The target is a nitrite/sulphite reductase 4Fe-4S domain-containing protein from Bacillota.

Target sequence: MNMHAYLGGKMKTSVIIHGLHNEFSLDQMKACISLAEKYGGSFRHVVTGIQITGIDKDDKEALIAELPDGVTTVIHRGVNSLIACVGKGKCKNGQMETAELADYIERKHYGRKTSHKCKIGISGCGRNCPDSMVKDIAFIGTSQGFMLAVGGNTGMRPEAGKILMRKLSVEQAKKAADILIDWYAENGEPKERMGKLLERLGNPLENKTL

Starting antibody Fv, with each chain numbered sequentially: VH: QVQLKESGPGLVAPSQSLSITCTVSGFKLNSYGLNWVRQPPGKGLEWLGMILADGGTAYNSALKSRLSISKDNSKSQVFLKMNSLHTDDTARYYCARAYGFILAYWGQGTTLTVSS VL: DIQMTQSPASLSASVGETVTITCRASGNVNENLAWYQQKQGKSPQLLVYYADSLDDGVPSRFSGSGSGTQYSLKINSLQPEDFGSYYCQHVYRAPFTFGGGTKLEIK

Predicted structure:
Amino acid sequence: MNMHAYLGGKMKTSVIIHGLHNEFSLDQMKACISLAEKYGGSFRHVVTGIQITGIDKDDKEALIAELPDGVTTVIHRGVNSLIACVGKGKCKNGQMETAELADYIERKHYGRKTSHKCKIGISGCGRNCPDSMVKDIAFIGTSQGFMLAVGGNTGMRPEAGKILMRKLSVEQAKKAADILIDWYAENGEPKERMGKLLERLGNPLENKTL
Amino acid sequence: QVQLKESGPGLVAPSQSLSITCTVSGFKLNSYGLNWVRQPPGKGLEWLGMILADGGTAYNSALKSRLSISKDNSKSQVFLKMNSLHTDDTARYYCARAYGFILAYWGQGTTLTVSS
Amino acid sequence: DIQMTQSPASLSASVGETVTITCRASGNVNENLAWYQQKQGKSPQLLVYYADSLDDGVPSRFSGSGSGTQYSLKINSLQPEDFGSYYCQHVYRAPFTFGGGTKLEIK
Repeated sequence: MNMHAYLGGKMKTSVIIHGLHNEFSLDQMKACISLAEKYGGSFRHVVTGIQITGIDKDDKEALIAELPDGVTTVIHRGVNSLIACVGKGKCKNGQMETAELADYIERKHYGRKTSHKCKIGISGCGRNCPDSMVKDIAFIGTSQGFMLAVGGNTGMRPEAGKILMRKLSVEQAKKAADILIDWYAENGEPKERMGKLLERLGNPLENKTL
Repeated sequence: QVQLKESGPGLVAPSQSLSITCTVSGFKLNSYGLNWVRQPPGKGLEWLGMILADGGTAYNSALKSRLSISKDNSKSQVFLKMNSLHTDDTARYYCARAYGFILAYWGQGTTLTVSS
Repeated sequence: DIQMTQSPASLSASVGETVTITCRASGNVNENLAWYQQKQGKSPQLLVYYADSLDDGVPSRFSGSGSGTQYSLKINSLQPEDFGSYYCQHVYRAPFTFGGGTKLEIK
């Protein structure tokens, strides 16, 4: 017997949803609207995505199972943010294309569990429109390739990412991302952000061939 | 297209308080942080503090007991407040937007004179 | 907090000469270092970010270098428009302090 039904109410919860490449197609949005209506929920914009609020707790897993292809839930501890600017070819200041690297990382790593948050920024140039340098993993385009930095943080004391590599090709950047995210997933301790892990274990890319 | 403009009182007496406003355009304050820097006449640049997109702040350690940075995202304005002014606070005050923490966009600055 | 020691405080040079300005950080700033130029009566302008990357529109005669705690700005073949003041700033960990500046004057 559910004690809330006995007392005349049900417990409410919410779900944060994420579209691939920070986008929702029209069909995906229509499907999510229909799901929110079906489960009696509403939408709220939040920092990590779009939140469906007011869902009965018992319905949460059913709602998640019905999300359309290309729409996932946002997890608290894991790879839960990837922001990329439009990059070379679409931005006059762009020095590197961003879409190929962003697509690769999204398909392979987004939603993957890690010990704490892992936020990723990909900037096509040093103007750094995604503010990548304050994220856990930063790829910043230059005329000679991507610069890679790790461990940015906007907490109580703002700290820039530690620059680990320069002049990476897109293929080298993909390999670096794989190594970093695998390393964080395997080695992070509870509540440990990537920057703290880097301080504790050192640079996982040292002596790697990319 | 990114523009920043400082405005303030110009002249203030010692022991009083200062409020300088940075008005921005070409970007949203809920997406980017903003920094304050000052330069006394004939002297170098001094970082005063910043306000992050999420509203978090950080301050120059020597001045933090007297400084407060706040913003109004809807008005595109950031405010620098400083209490207990001394003549040594006479300077040109700049606001600047960073990429990362690098100050790529600067206002033209506004001069504050602290004098009786 | 990390402090920046910039040298020299002033420097006289002729057009066509090469000059070097240095900054030493009291702790490792991991190449999170910027250089700014300030002409008399004007706002500072970004020259170099992340120790060695030139901002858009900065002439190639400028170059930045360094790692750890030691950084330099080199200006090859000085032009008349290069005279003014130069500042380094670490941008690694708040507070983001500036160096004391270098005034570059015509000899």

All structures, and all gains, losses and ties in binding, are computed rather than measured.

Think of the first candidate, heavy G100R and Y105Q with light D52E and Y92L, as a large predicted downgrade. In the starting design, the heavy G100 backbone in CDR-H3 hydrogen-bonds to target D131, and heavy Y105 to target R127. Light D52 forms a salt bridge with target R166, and light Y92 shares a backbone hydrogen bond with target A160. The variant has no reliable pose, so the cause is unresolved.

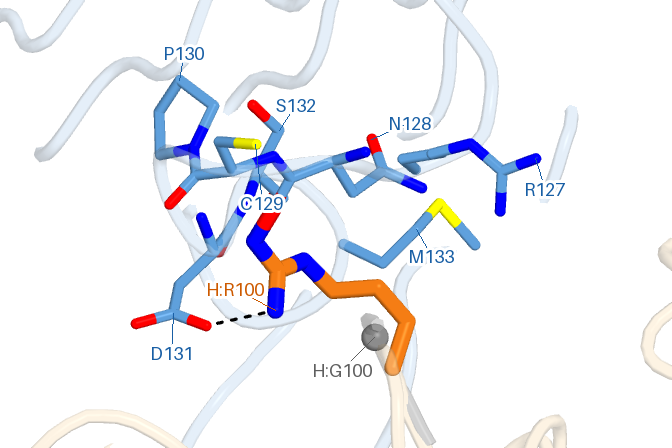
Heavy G100R near target R127, D131 and M133, with the old side chain gray, the new one orange and target residues blue. Here and below, any dashes link polar atoms that lie close in one sampled model; the discussion ignores those that don't recur across predictions.

Put simply, heavy F101W with light Y92K makes the modelled binder stick far less tightly. Heavy F101 rests against target V134 and P158 to A160, where tryptophan may be too bulky. With two mutations and no dependable pose, that remains conjecture.

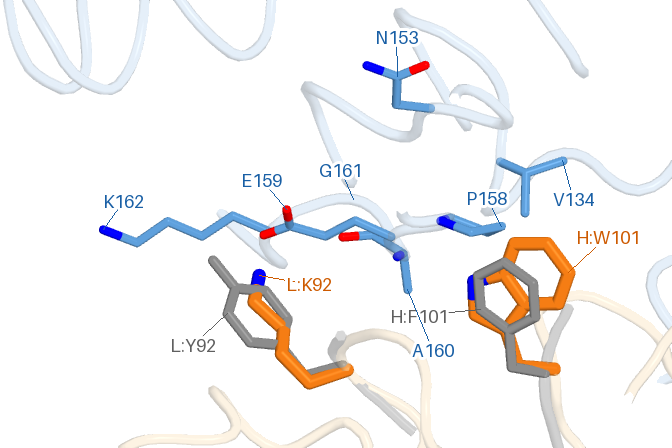
Heavy F101W and light Y92K near target V134 and P158 to K162.

Between the running best and the light Y92K, P95V variant, the prediction strongly favors the running best. Light P95 only grazes target R157 but may shape CDR-L3, while the recurring lysine could be repelled by target K162. The model cannot place this variant securely.

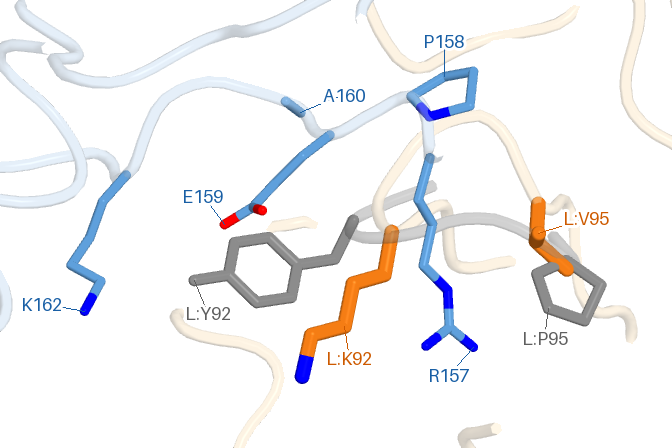
Light Y92K and P95V overlaid on the earlier pose, near target R157 to A160 and K162.

The light N30Y, Y92S form is predicted to grip much more tightly and becomes the running best. In CDR-L1, light Y30 lies against target K162 as the asparagine did, though the hydrogen bond to the target I163 backbone is lost here. Light S92 keeps the backbone bond to target A160, and light R93 comes near the like-charged target K162. These contacts do not explain the gain, and neither mutation can be credited alone.

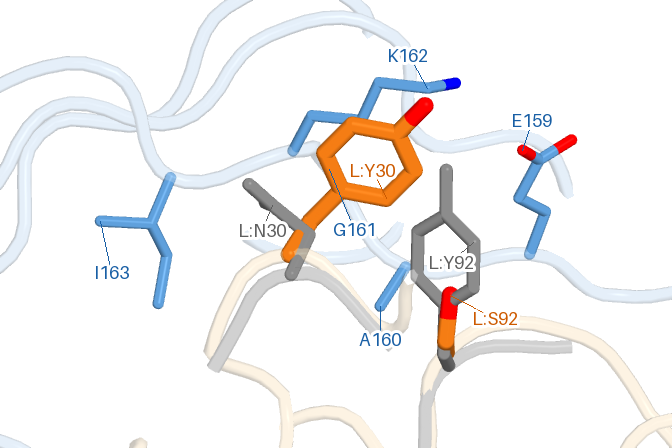
Light N30Y and Y92S near target E159 to I163.

Think of light S53W, S92M, R93H and A94Y as a steep downgrade in computed binding. Light S53 only brushes target R166, but the others anchor CDR-L3. Light S92 and A94 bond through their backbones to target A160, R157 and P158, and light R93 forms salt bridges with target E159 and E199. Lost charge or crowding may be responsible, but no credible pose emerges.

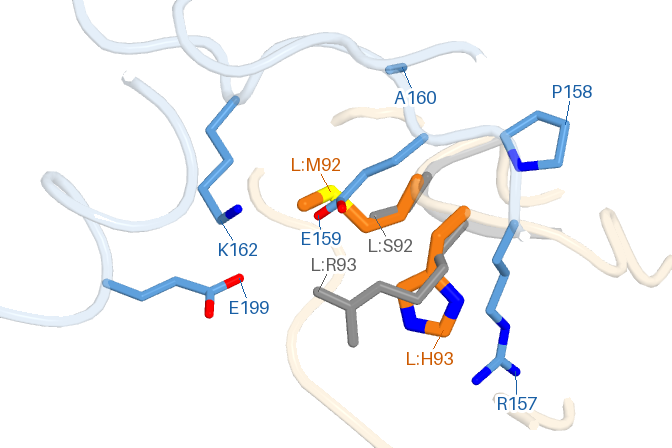
Light R93H and S92M overlaid on the earlier pose, near target R157 to A160, K162 and E199.

Put simply, heavy Y32Q and G100D with light A94Q and F96Y leave the binder sticking far less tightly in the model. Heavy Y32 now just skims target C129, and heavy G100 skims target N128, D131 and M133. Light A94 and F96 both press on target P158. The pose is uncertain, though an aspartate beside target D131 suggests repulsion.

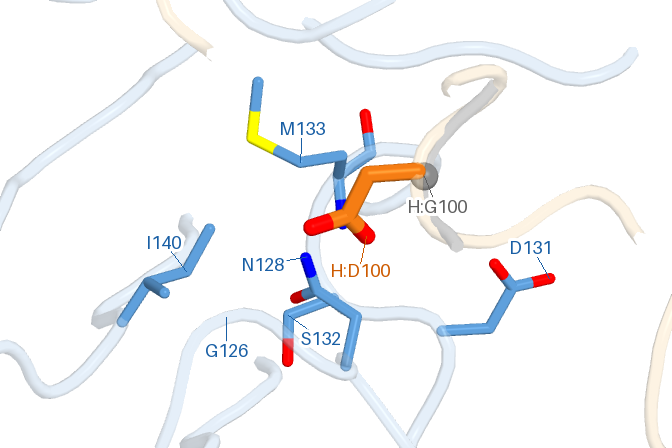
Heavy G100D overlaid on the earlier pose, near target N128, D131 and M133.

Of the running best and the candidate carrying heavy N30K, G100D and F101L with light A94S, the better predicted binder is the running best, by far. Heavy N30 has no stable target contact. The aspartate recurs, and leucine removes the heavy F101 ring that spans target V134 and P158 to A160. Either could hurt, but there is no trustworthy pose to consult.

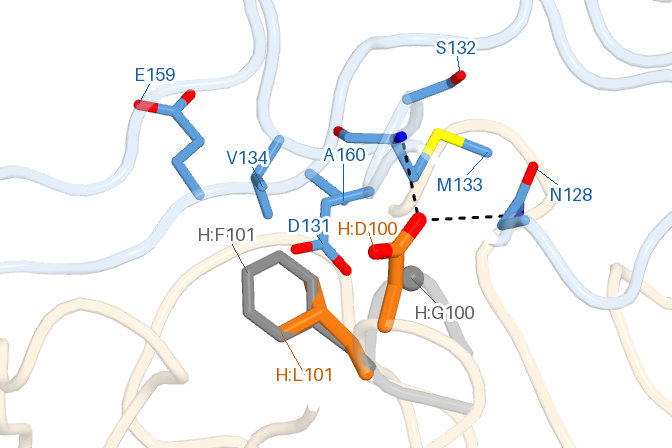
Heavy G100D and F101L near target D131, M133, V134, E159 and A160.

The heavy Y99Q, G100A form is expected to grip about as tightly as the running best and is not retained. Heavy Q99 keeps the tyrosine's packing on target R127 and adds a hydrogen bond to its backbone. Heavy A100 settles against target N128 and M133. There appears to be room for a small side chain here, although the added contacts bring no net benefit.

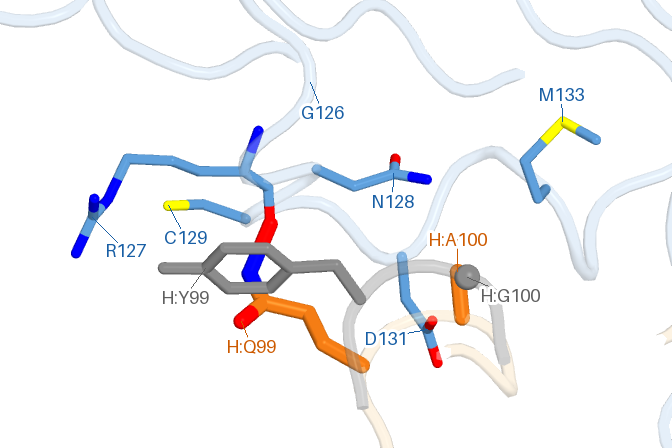
Heavy Y99Q and G100A near target R127, N128 and M133.

Think of heavy G100D with light Y30F, S53D and R93D as a major predicted downgrade. Phenylalanine keeps the ring that meets target K162, and light D53 replaces a marginal contact with target R166. However, heavy D100 would neighbor target D131, and light D93 reverses the charge facing target E159 and E199. Repulsion is plausible but unconfirmed, since the variant finds no convincing pose.

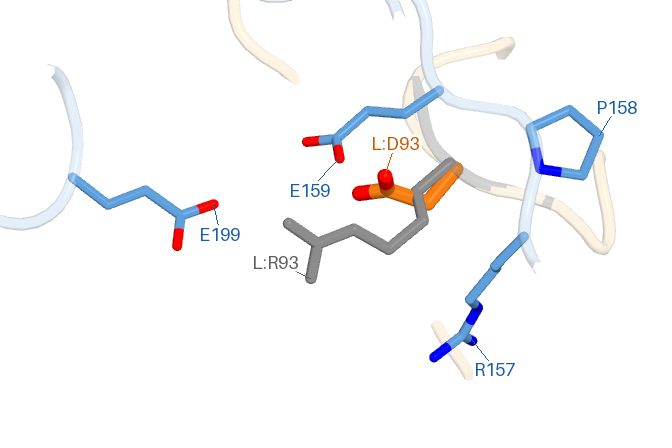
Light R93D overlaid on the earlier pose, near target R157, E159 and E199.

Put simply, heavy Y99D and G100N with light N32L and S92A make the binder stick much less tightly, by prediction. Heavy D99 shifts from target R127 to N128, and heavy N100 hydrogen-bonds to the target backbone at R127, S132 and M133. Light A92 keeps its backbone bond. Light L32 packs against target A160 and I163 but forfeits the asparagine's bond to the target G161 backbone, and light F96 leaves target P158. Those losses, or an acid near target D131, may outweigh the new bonds.

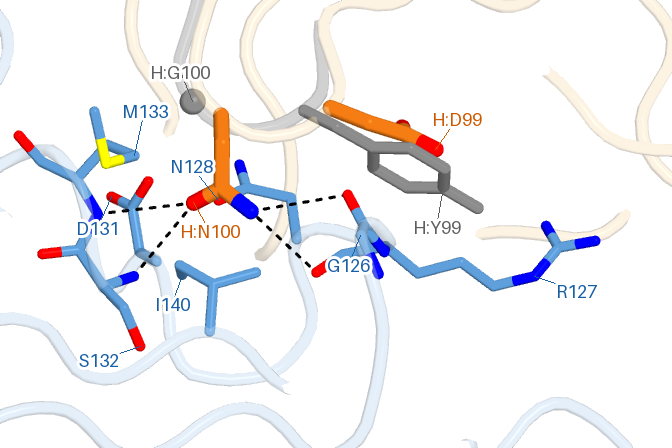
Heavy G100N and Y99D near target R127, N128 and D131 to M133.

Between the running best and the heavy Y105D, light S53R variant, neither is clearly the better predicted binder, so the running best stands. Heavy D105 loses the tyrosine's hydrogen bond to target R127, and heavy M50 slips off target P158. Light R53, in CDR-L2, reaches target T142 and hydrogen-bonds to target Q144. The gains and losses may cancel.

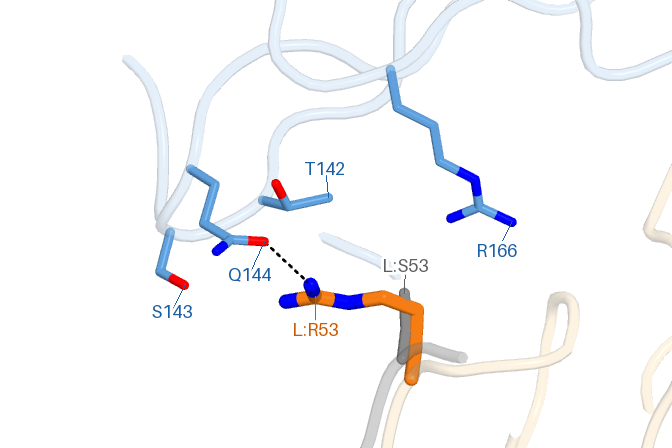
Light S53R near target T142, Q144 and R166.

The heavy G100S, light D56G form grips about as tightly in the model and is not carried forward. Heavy S100 hydrogen-bonds to target D131 and touches target M133. Light G56 gives up a salt bridge with target R127, and light R93 loses its bridges to target E159 and E199 along with its proximity to target K162. Either these bridges contribute little or the other changes compensate.

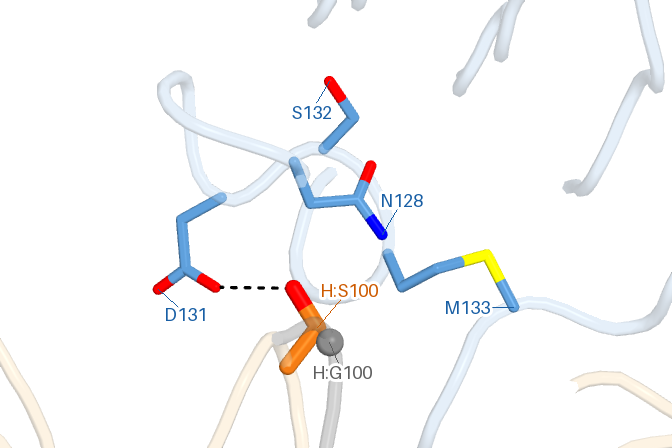
Heavy G100S near target N128, D131 and M133.

Think of heavy K28S, Y99K and G100N with light S53F as a predicted upgrade, and the new running best. Heavy position 28 has no steady contact before or after. Heavy K99 trades packing on target R127 for a salt bridge with target D131, a bond to the target N128 backbone and contact with target C129. Heavy N100 hydrogen-bonds to target D131 and the M133 backbone. Light F53 covers target G126, I140, T142 and M147, a largely nonpolar patch that serine left unused. Light Y49 gains a bond to target G126, while heavy Y105 releases target R127 and light R93 and A94 lose contacts with target R157. Charge pairing and burial probably help, but no mutation is isolated.

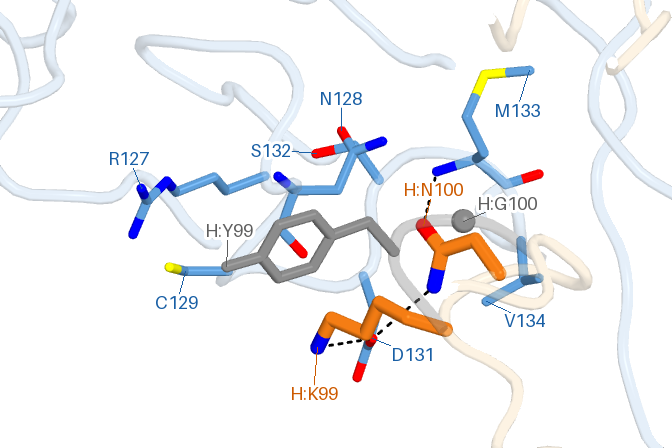
Heavy G100N and Y99K near target N128, C129, D131 and M133.

Put simply, heavy N100P with light F53L, S92I and R93K leaves predicted binding about the same, and the running best stays. Heavy P100 replaces hydrogen bonds with packing on target M133 and V134. Light L53 retains only target T142, light I92 adds packing to the backbone bond with target A160, and light K93 still touches target E159. Light Y49 and Y50 lose bonds to target G126 and N128, while heavy K99 packs closer to target N128. New packing may offset the losses.

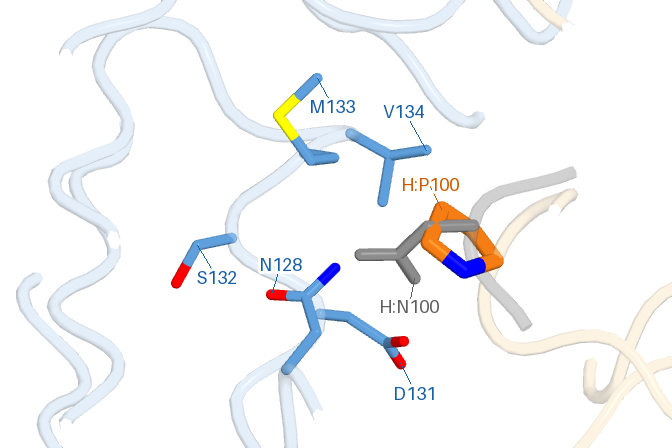
Heavy N100P near target D131, M133 and V134.

Of the running best and the heavy N100D, light Y50H variant, the running best is predicted to bind better. Heavy D100 bonds to target N128 but loses its bonds to target D131 and M133, and now sits near the former's negative charge. Light H50 keeps the packing on target M133, M147 and I163 but lacks the tyrosine's bond to target N128. Light F53 leaves target I140, and light F96 replaces heavy L52 against target P158. Repulsion would fit every heavy D100 candidate, although none carries that mutation alone.

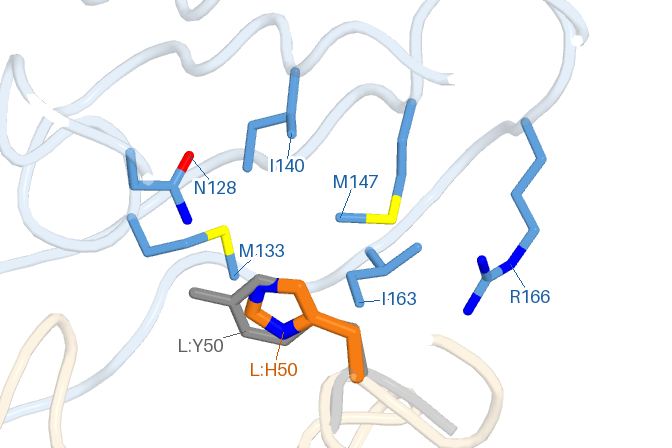
Light Y50H near target N128, M133, M147 and I163.

The overall best combines heavy K28S, Y99K and G100N with light N30Y, S53F and Y92S. It has a confidently modelled interface and is predicted to bind far better than the starting design.

Final sequence: VH: QVQLKESGPGLVAPSQSLSITCTVSGFSLNSYGLNWVRQPPGKGLEWLGMILADGGTAYNSALKSRLSISKDNSKSQVFLKMNSLHTDDTARYYCARAKNFILAYWGQGTTLTVSS VL: DIQMTQSPASLSASVGETVTITCRASGNVYENLAWYQQKQGKSPQLLVYYADFLDDGVPSRFSGSGSGTQYSLKINSLQPEDFGSYYCQHVSRAPFTFGGGTKLEIK

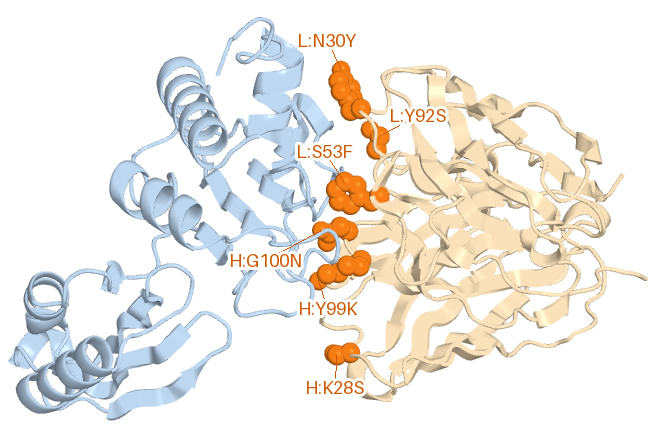
The final complex, with the target pale blue, the binder pale orange and side chains that differ from the start as orange spheres.

Against this target, the predictions favor lysine at heavy 99 to pair with target D131, and a compact, uncharged residue at heavy 100. Asparagine serves there in the best design, although it also appears in a much weaker candidate. The favored design has aromatic rings at heavy 101 against target V134 and P158 to A160, at light 30 against target K162, and at light 50 and 53 over the surface around target M133, I140 and M147. Leucine at light 53 is tolerated in combination. Light E31 and D52 supply acids for target R166, light N32 bonds to target G161, and light 92 holds target A160 through its backbone, with serine or isoleucine both accommodated.

The predictions disfavor candidates with a charge at heavy 100, an acid at heavy 99 or light 93, lysine at light 92, or replacements of heavy F101 or light A94. Because every candidate combines mutations, these preferences for single positions remain inferences.